Side-chain replacements in a minibinder for a putative pre-16S rRNA nuclease

The starting design is a helical minibinder of 85 residues that lays its first and third helices against a putative pre-16S rRNA nuclease from the Parcubacteria group. All structures and binding effects described here are predicted by computation, not measured in a laboratory.

Target: MKVLAIDYGAKRVGLAIGDSETNLALPHGVLADMNDDELVNRLKEIIIEEEIDIIIVGEPVTLMGHASEQTQKSREFAQFLEKYLTVPVKLFDERLTSRRADAATLGATMPTRNRDELAAMFLLQDYLDKQKSNNF

Starting design: KKKKKKKKKKKLIEIIKRMIRFFKRLAEENGGNEEAAEKAIKKAQEFEKKAEKGMTAEEIEKFIKELKTLFYSLIAALAEEAKKQ

Helix 1 runs from the target's acidic Asp19 and Glu21, across the strand carrying Leu24, Leu26 and Pro27, to the region from Met110 to Leu118. Helix 3 lies alongside, reaching target Leu24, Leu106 and Met121. Every replacement is made in the binder, starting from the best design so far, the baseline.

1. Lys7Leu removes a helix 1 salt bridge to target Glu21. Set against the baseline, this variant is predicted to be an equivalent binder. Leucine only grazes Glu21, so the bridge seems dispensable, and the change is not kept.

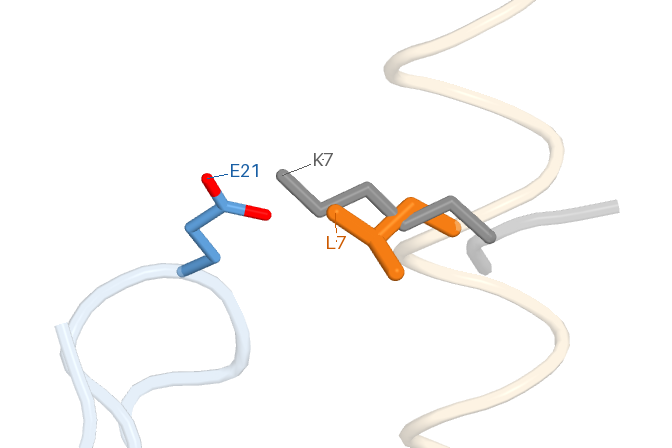
Lys7Leu beside target Glu21, with the old side chain gray, the new one orange and target residues blue. In every panel, a dashed line is a polar contact in that particular model; some don't hold up in repeat predictions, and the text doesn't count them.

2. Lys7Tyr replaces the same bridging lysine with an aromatic ring. Should it be made, recognition of the target is expected to continue essentially unaltered. Tyrosine rests against target Glu21, apparently an even trade for the charge pair, and the baseline stands.

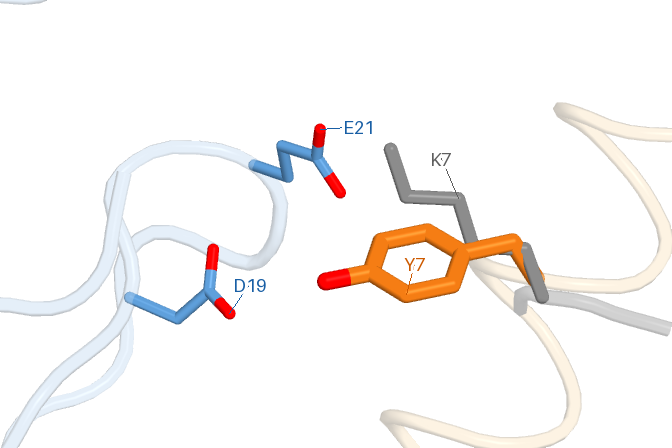
Lys7Tyr with target Asp19 and Glu21.

3. Ala82Glu lengthens a residue near the end of helix 3 that just brushes target Thr109. Under this variant, the modelled interaction is largely unaffected. Glutamate reaches target Pro111 but finds no charged partner, which may explain the lack of gain. Ala82 stays.

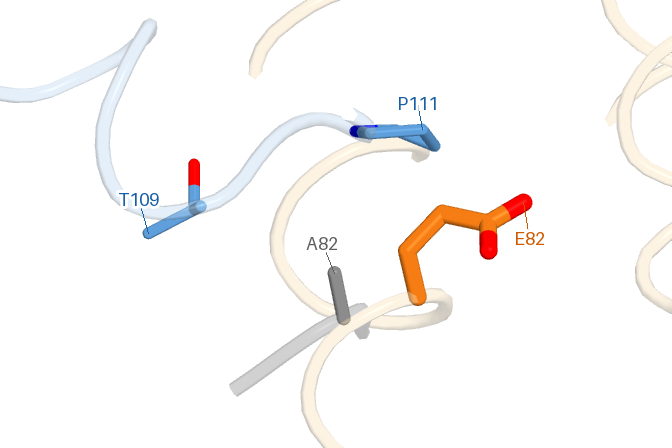
Ala82Glu with target Thr109 and Pro111.

4. Lys8Met changes a helix 1 residue with no steady target contact. Against the baseline, it is predicted to make a better binder. Methionine lies against target Glu21 and Thr22, although the binder's Lys7 loses its salt bridge. A flexible, nonpolar chain probably covers this loop better than lysine does. This becomes the baseline.

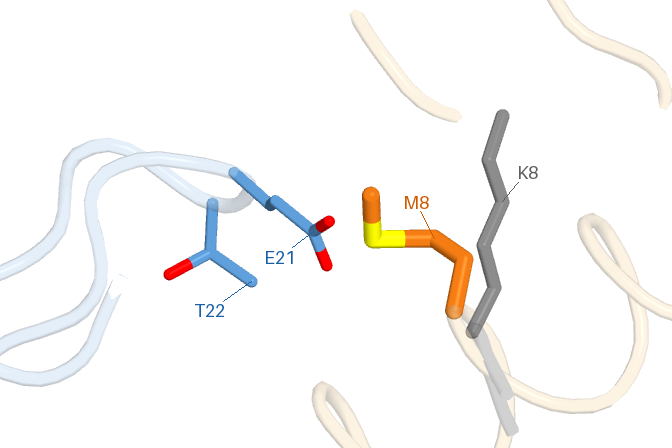
Lys8Met with target Glu21 and Thr22.

5. Lys11Asn + Glu29Ile alters both ends of helix 1. Lys11 forms salt bridges to target Asp19 and Glu21; Glu29 leans on target Arg113 and hydrogen-bonds to Asn114, close to the like-charged Glu117. Introduce the pair and you get a large decline in predicted binding. Asn11 offers a hydrogen bond to Asp19 in place of the bridges, and Ile29 meets target Pro111 instead. Either loss of polar pairing could be responsible, and both changes are dropped.

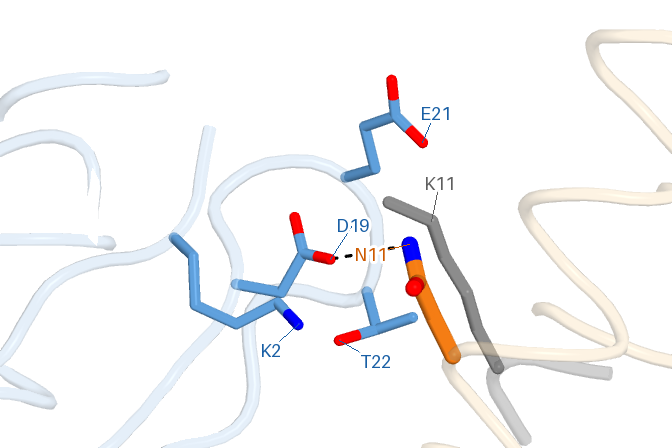
Lys11Asn with target Lys2, Asp19, Glu21 and Thr22.

6. Glu61Asp + Ala79Ser concerns helix 3, where Glu61 skims target Lys132 and Ala79 sits against Met110. With both applied, computed binding is maintained. Asp61 has no steady contact, while serine, still small, keeps the contact with Met110. Neither is adopted.

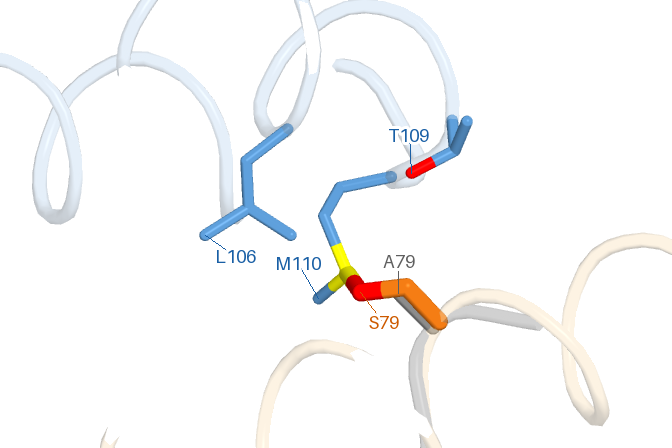
Ala79Ser with target Leu106, Thr109 and Met110.

7. Arg18Gln replaces a helix 1 arginine that lies on target Leu26 and pairs with Glu50, near the positive Lys2. This variant is predicted to bind about as well as the baseline. Glutamine keeps the Leu26 contact, and losing an attraction together with a repulsion may roughly cancel out. The baseline is retained.

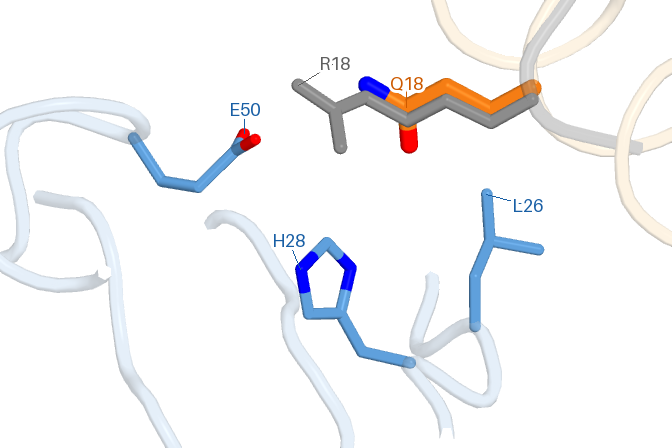
Arg18Gln with target Leu26, His28 and Glu50.

8. Arg25Phe + Leu67Glu removes a helix 1 salt bridge to target Glu117 and puts a charge on helix 3, where leucine lightly touches target Leu24. Should both be made, recognition is expected to deteriorate sharply. The binder can no longer be placed reliably, so there are no contacts to interpret. The lost bridge and a charge in nonpolar surroundings are both plausible causes. The pair is discarded.

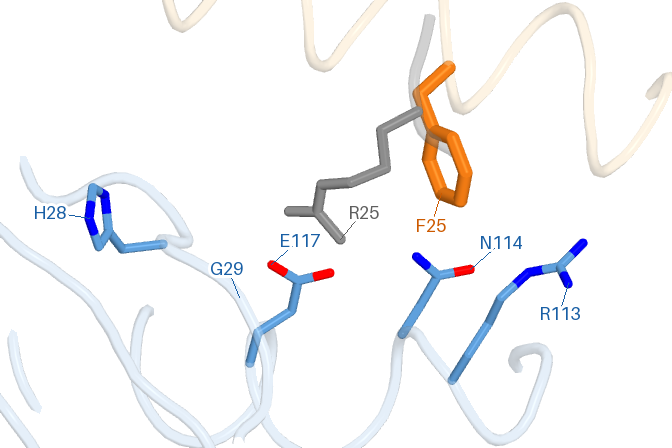
Arg25Phe with target His28, Gly29, Arg113, Asn114 and Glu117.

9. Leu67Lys + Phe71Tyr changes the leucine near target Leu24 and the helix 3 ring that covers target Leu26, Pro27 and Met121. Under this variant, the predicted interaction is strongly disfavoured. Lys67 contacts Leu24 and hydrogen-bonds to the backbone of target Ala25, while Tyr71 leaves Leu26 and picks up Leu118. Burying a charge or a hydroxyl here may cost more than these contacts repay. Neither is kept.

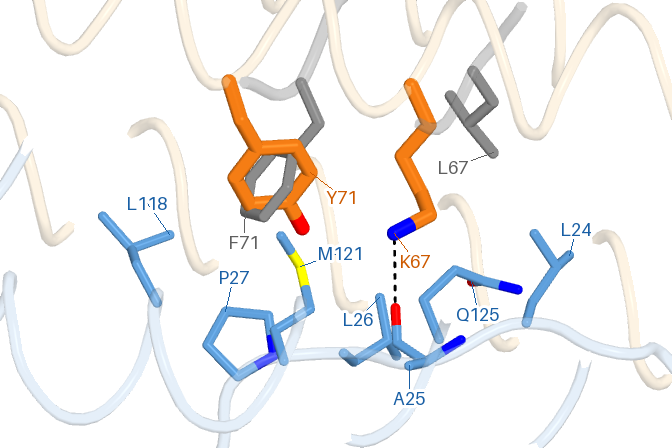
Leu67Lys + Phe71Tyr with target Leu24, Ala25, Leu26, Pro27, Leu118, Met121 and Gln125, the old binder laid onto the new pose.

10. Phe71Val + Ala79Gly shrinks that same ring position and the alanine against target Met110. Against the baseline, it is predicted to leave binding about unchanged. Val71 keeps only target Leu26, and Gly79 makes glancing contact with Thr109 and Met110. Position 71 evidently need not be aromatic, though the contacts do not explain why losing so much packing costs so little. The baseline stands.

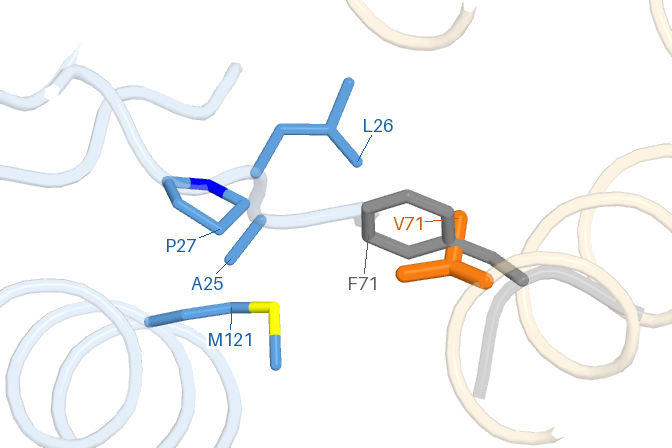
Phe71Val with target Ala25, Leu26, Pro27 and Met121.

11. Phe22Arg + Ala79Val replaces the helix 1 ring on target Pro27 and enlarges the residue against target Met110. Introduce these and the result is a steep fall in modelled binding. Arg22 hydrogen-bonds to His28 and the Pro27 backbone, and Val79 adds target Leu106, but the binder's Ile15 and Arg18 lose target Leu26. Either the charge or the added bulk may unseat helix 1 from the strand. Both are dropped.

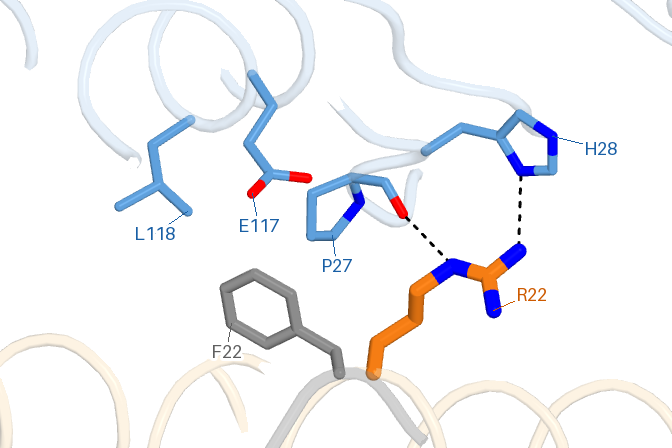
Phe22Arg with target Pro27, His28, Glu117 and Leu118.

12. Lys11Met + Asn30Asp changes the lysine bridging target Asp19 and Glu21, and a loop asparagine that touches target Pro111 and hydrogen-bonds to Asn114. With these applied, predicted binding is reduced. Methionine still touches both acids but cannot pair with their charges, and Asp30 gives up its contacts for a faint one with target Arg113. Either could explain the decline, and neither is carried forward.

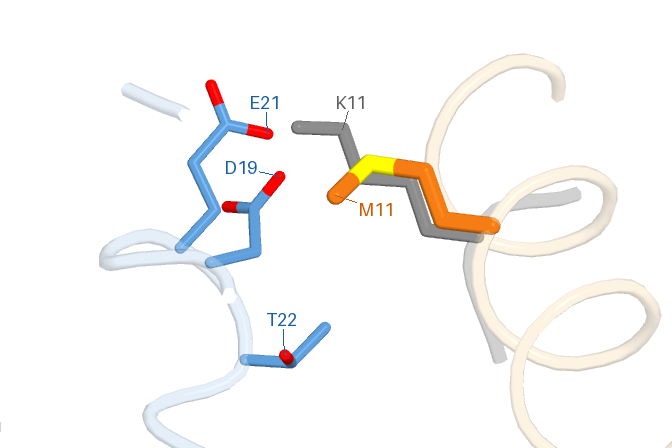
Lys11Met with target Asp19, Glu21 and Thr22.

13. Glu29Leu + Leu67Asp replaces the glutamate at target Arg113 and Asn114, and the leucine beside target Leu24. This variant is predicted to be a much weaker binder than the baseline, and is discarded. No dependable binding arrangement emerges. The result echoes the earlier variants with a nonpolar residue at 29 or a charge at 67, but neither position has been changed alone.

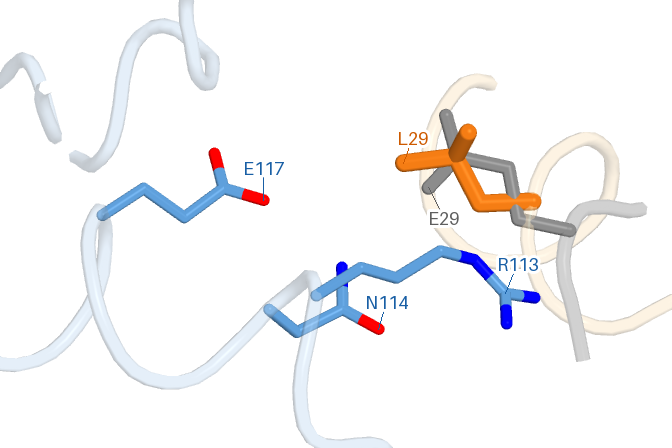
Glu29Leu with target Arg113, Asn114 and Glu117.

14. Leu26Val shortens the binder's own Leu26, which rests on target Met110 and Asn114. Should it be made, recognition is expected to stay much the same. Valine holds on to Met110, suggesting that a smaller nonpolar group suffices, although the binder's Glu29 and Asn30 lose their hydrogen bonds to Asn114. Leucine stays.

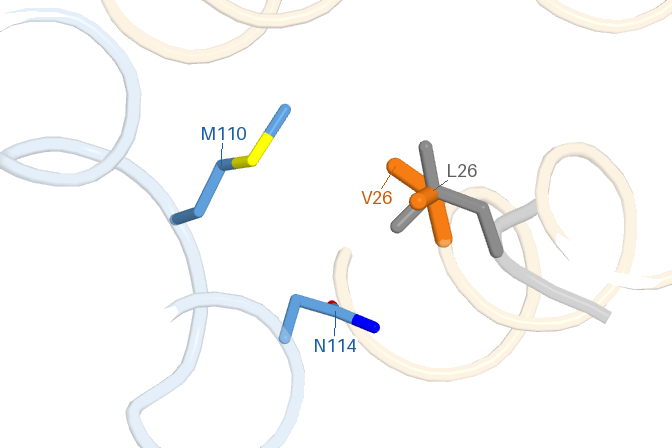
Leu26Val with target Met110 and Asn114.

15. Ile15Val + Arg18His alters successive turns of helix 1. Ile15 spans target Thr22, Leu24 and Leu26, and Arg18 lies on Leu26 while pairing with Glu50. Under this variant, the computed interaction is favoured. Val15 keeps only Leu26; His18 contacts Leu26 and His28 and hydrogen-bonds to the Pro27 backbone. Since glutamine at 18 made no difference, shedding the charge is probably not enough. The ring's fit along the strand may help, but valine's share cannot be separated. Both enter the baseline.

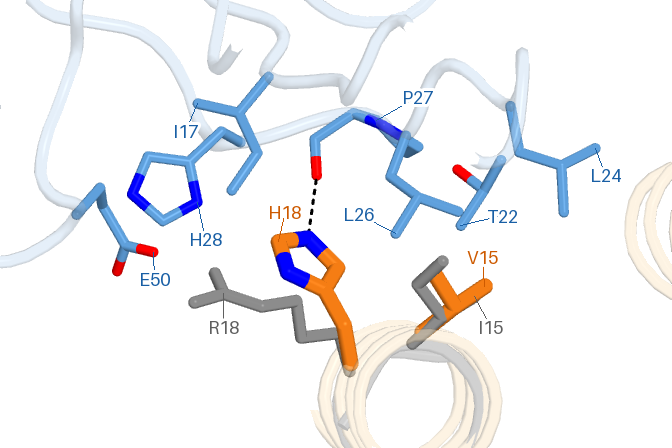
Ile15Val + Arg18His with target Ile17, Thr22, Leu24, Leu26, Pro27, His28 and Glu50.

16. Glu14Asp + Ile64Leu changes a helix 1 residue now without steady contact and a helix 3 residue against target Thr22 and Leu24. Against the baseline, it is predicted to leave an equally good binder. Asp14 stays clear of the target. Leu64 keeps only Thr22, but the binder's Met19 and Leu67 take up Leu24, perhaps compensating. The pair is not adopted.

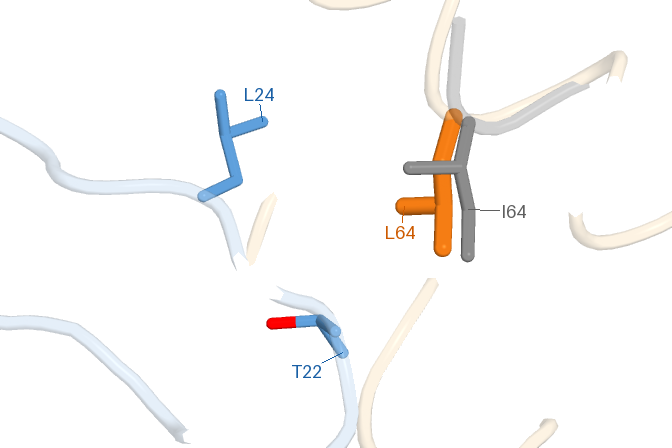
Ile64Leu with target Thr22 and Leu24.

17. Met8Leu + Ile13Phe replaces the methionine on target Glu21 and a helix 1 isoleucine with no steady contact. Introduce both and you get a large drop in predicted binding. Neither new residue holds the target, and the binder's His18 loses target His28 and its bond to the Pro27 backbone. Leucine may lack methionine's reach, or the bulky phenylalanine may disturb the binder's own packing. Both are dropped.

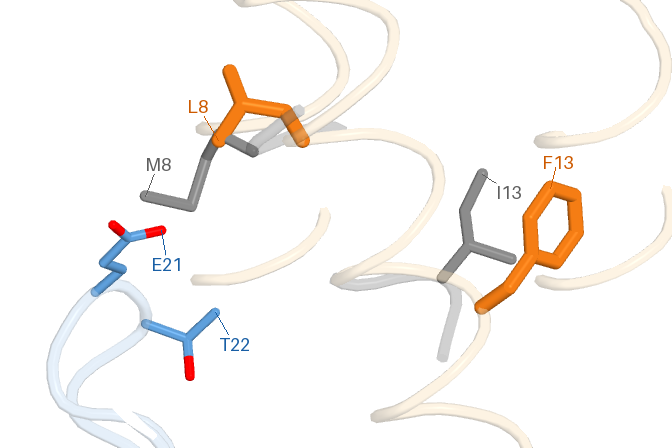
Met8Leu + Ile13Phe with target Glu21 and Thr22.

The best design is variant 15, carrying Lys8Met + Ile15Val + Arg18His. It is predicted to bind far better than the start, with a confidently modelled interface.

Final design: KKKKKKKMKKKLIEVIKHMIRFFKRLAEENGGNEEAAEKAIKKAQEFEKKAEKGMTAEEIEKFIKELKTLFYSLIAALAEEAKKQ

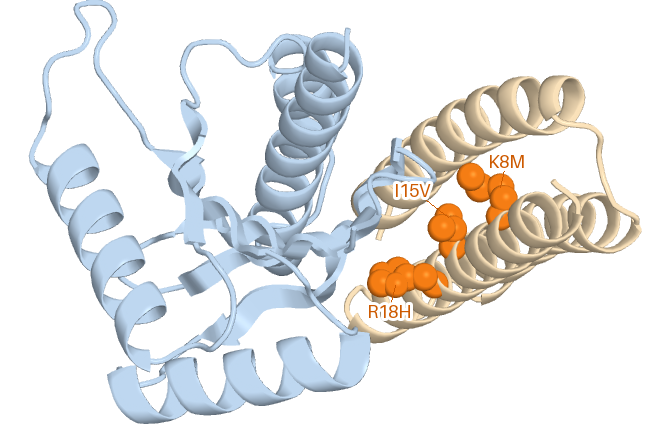
The final complex, target pale blue and binder pale orange, with side chains that differ from the start shown as orange spheres.

The predictions favour a binder that covers the target's Leu24, Leu26 and Pro27 with mostly nonpolar side chains: Val15, Met19, Phe22, Ile64 and Phe71, with Leu67 nearby. His18, favoured together with Val15, adds a hydrogen bond to the strand's backbone. At the target's acidic Asp19 and Glu21, they favour methionine at binder position 8, the only gain traced to a single replacement, beside a positive Lys11. At the far end, they favour keeping the polar Arg25, Glu29 and Asn30 against target Arg113, Asn114 and Glu117. Binder positions 7 and 82 tolerate the changes tried, 26 and 71 accept valine, and 79 accepts serine or glycine.

The changes to avoid, on these predictions, are a charge at 67, a nonpolar residue at 29 and loss of the lysine at 11, each seen repeatedly in poorer variants. Arginine at 22, phenylalanine at 13 or 25, leucine at 8, aspartate at 30, tyrosine at 71 and valine at 79 are also suspect. All of these came in paired replacements, so their individual costs remain uncertain.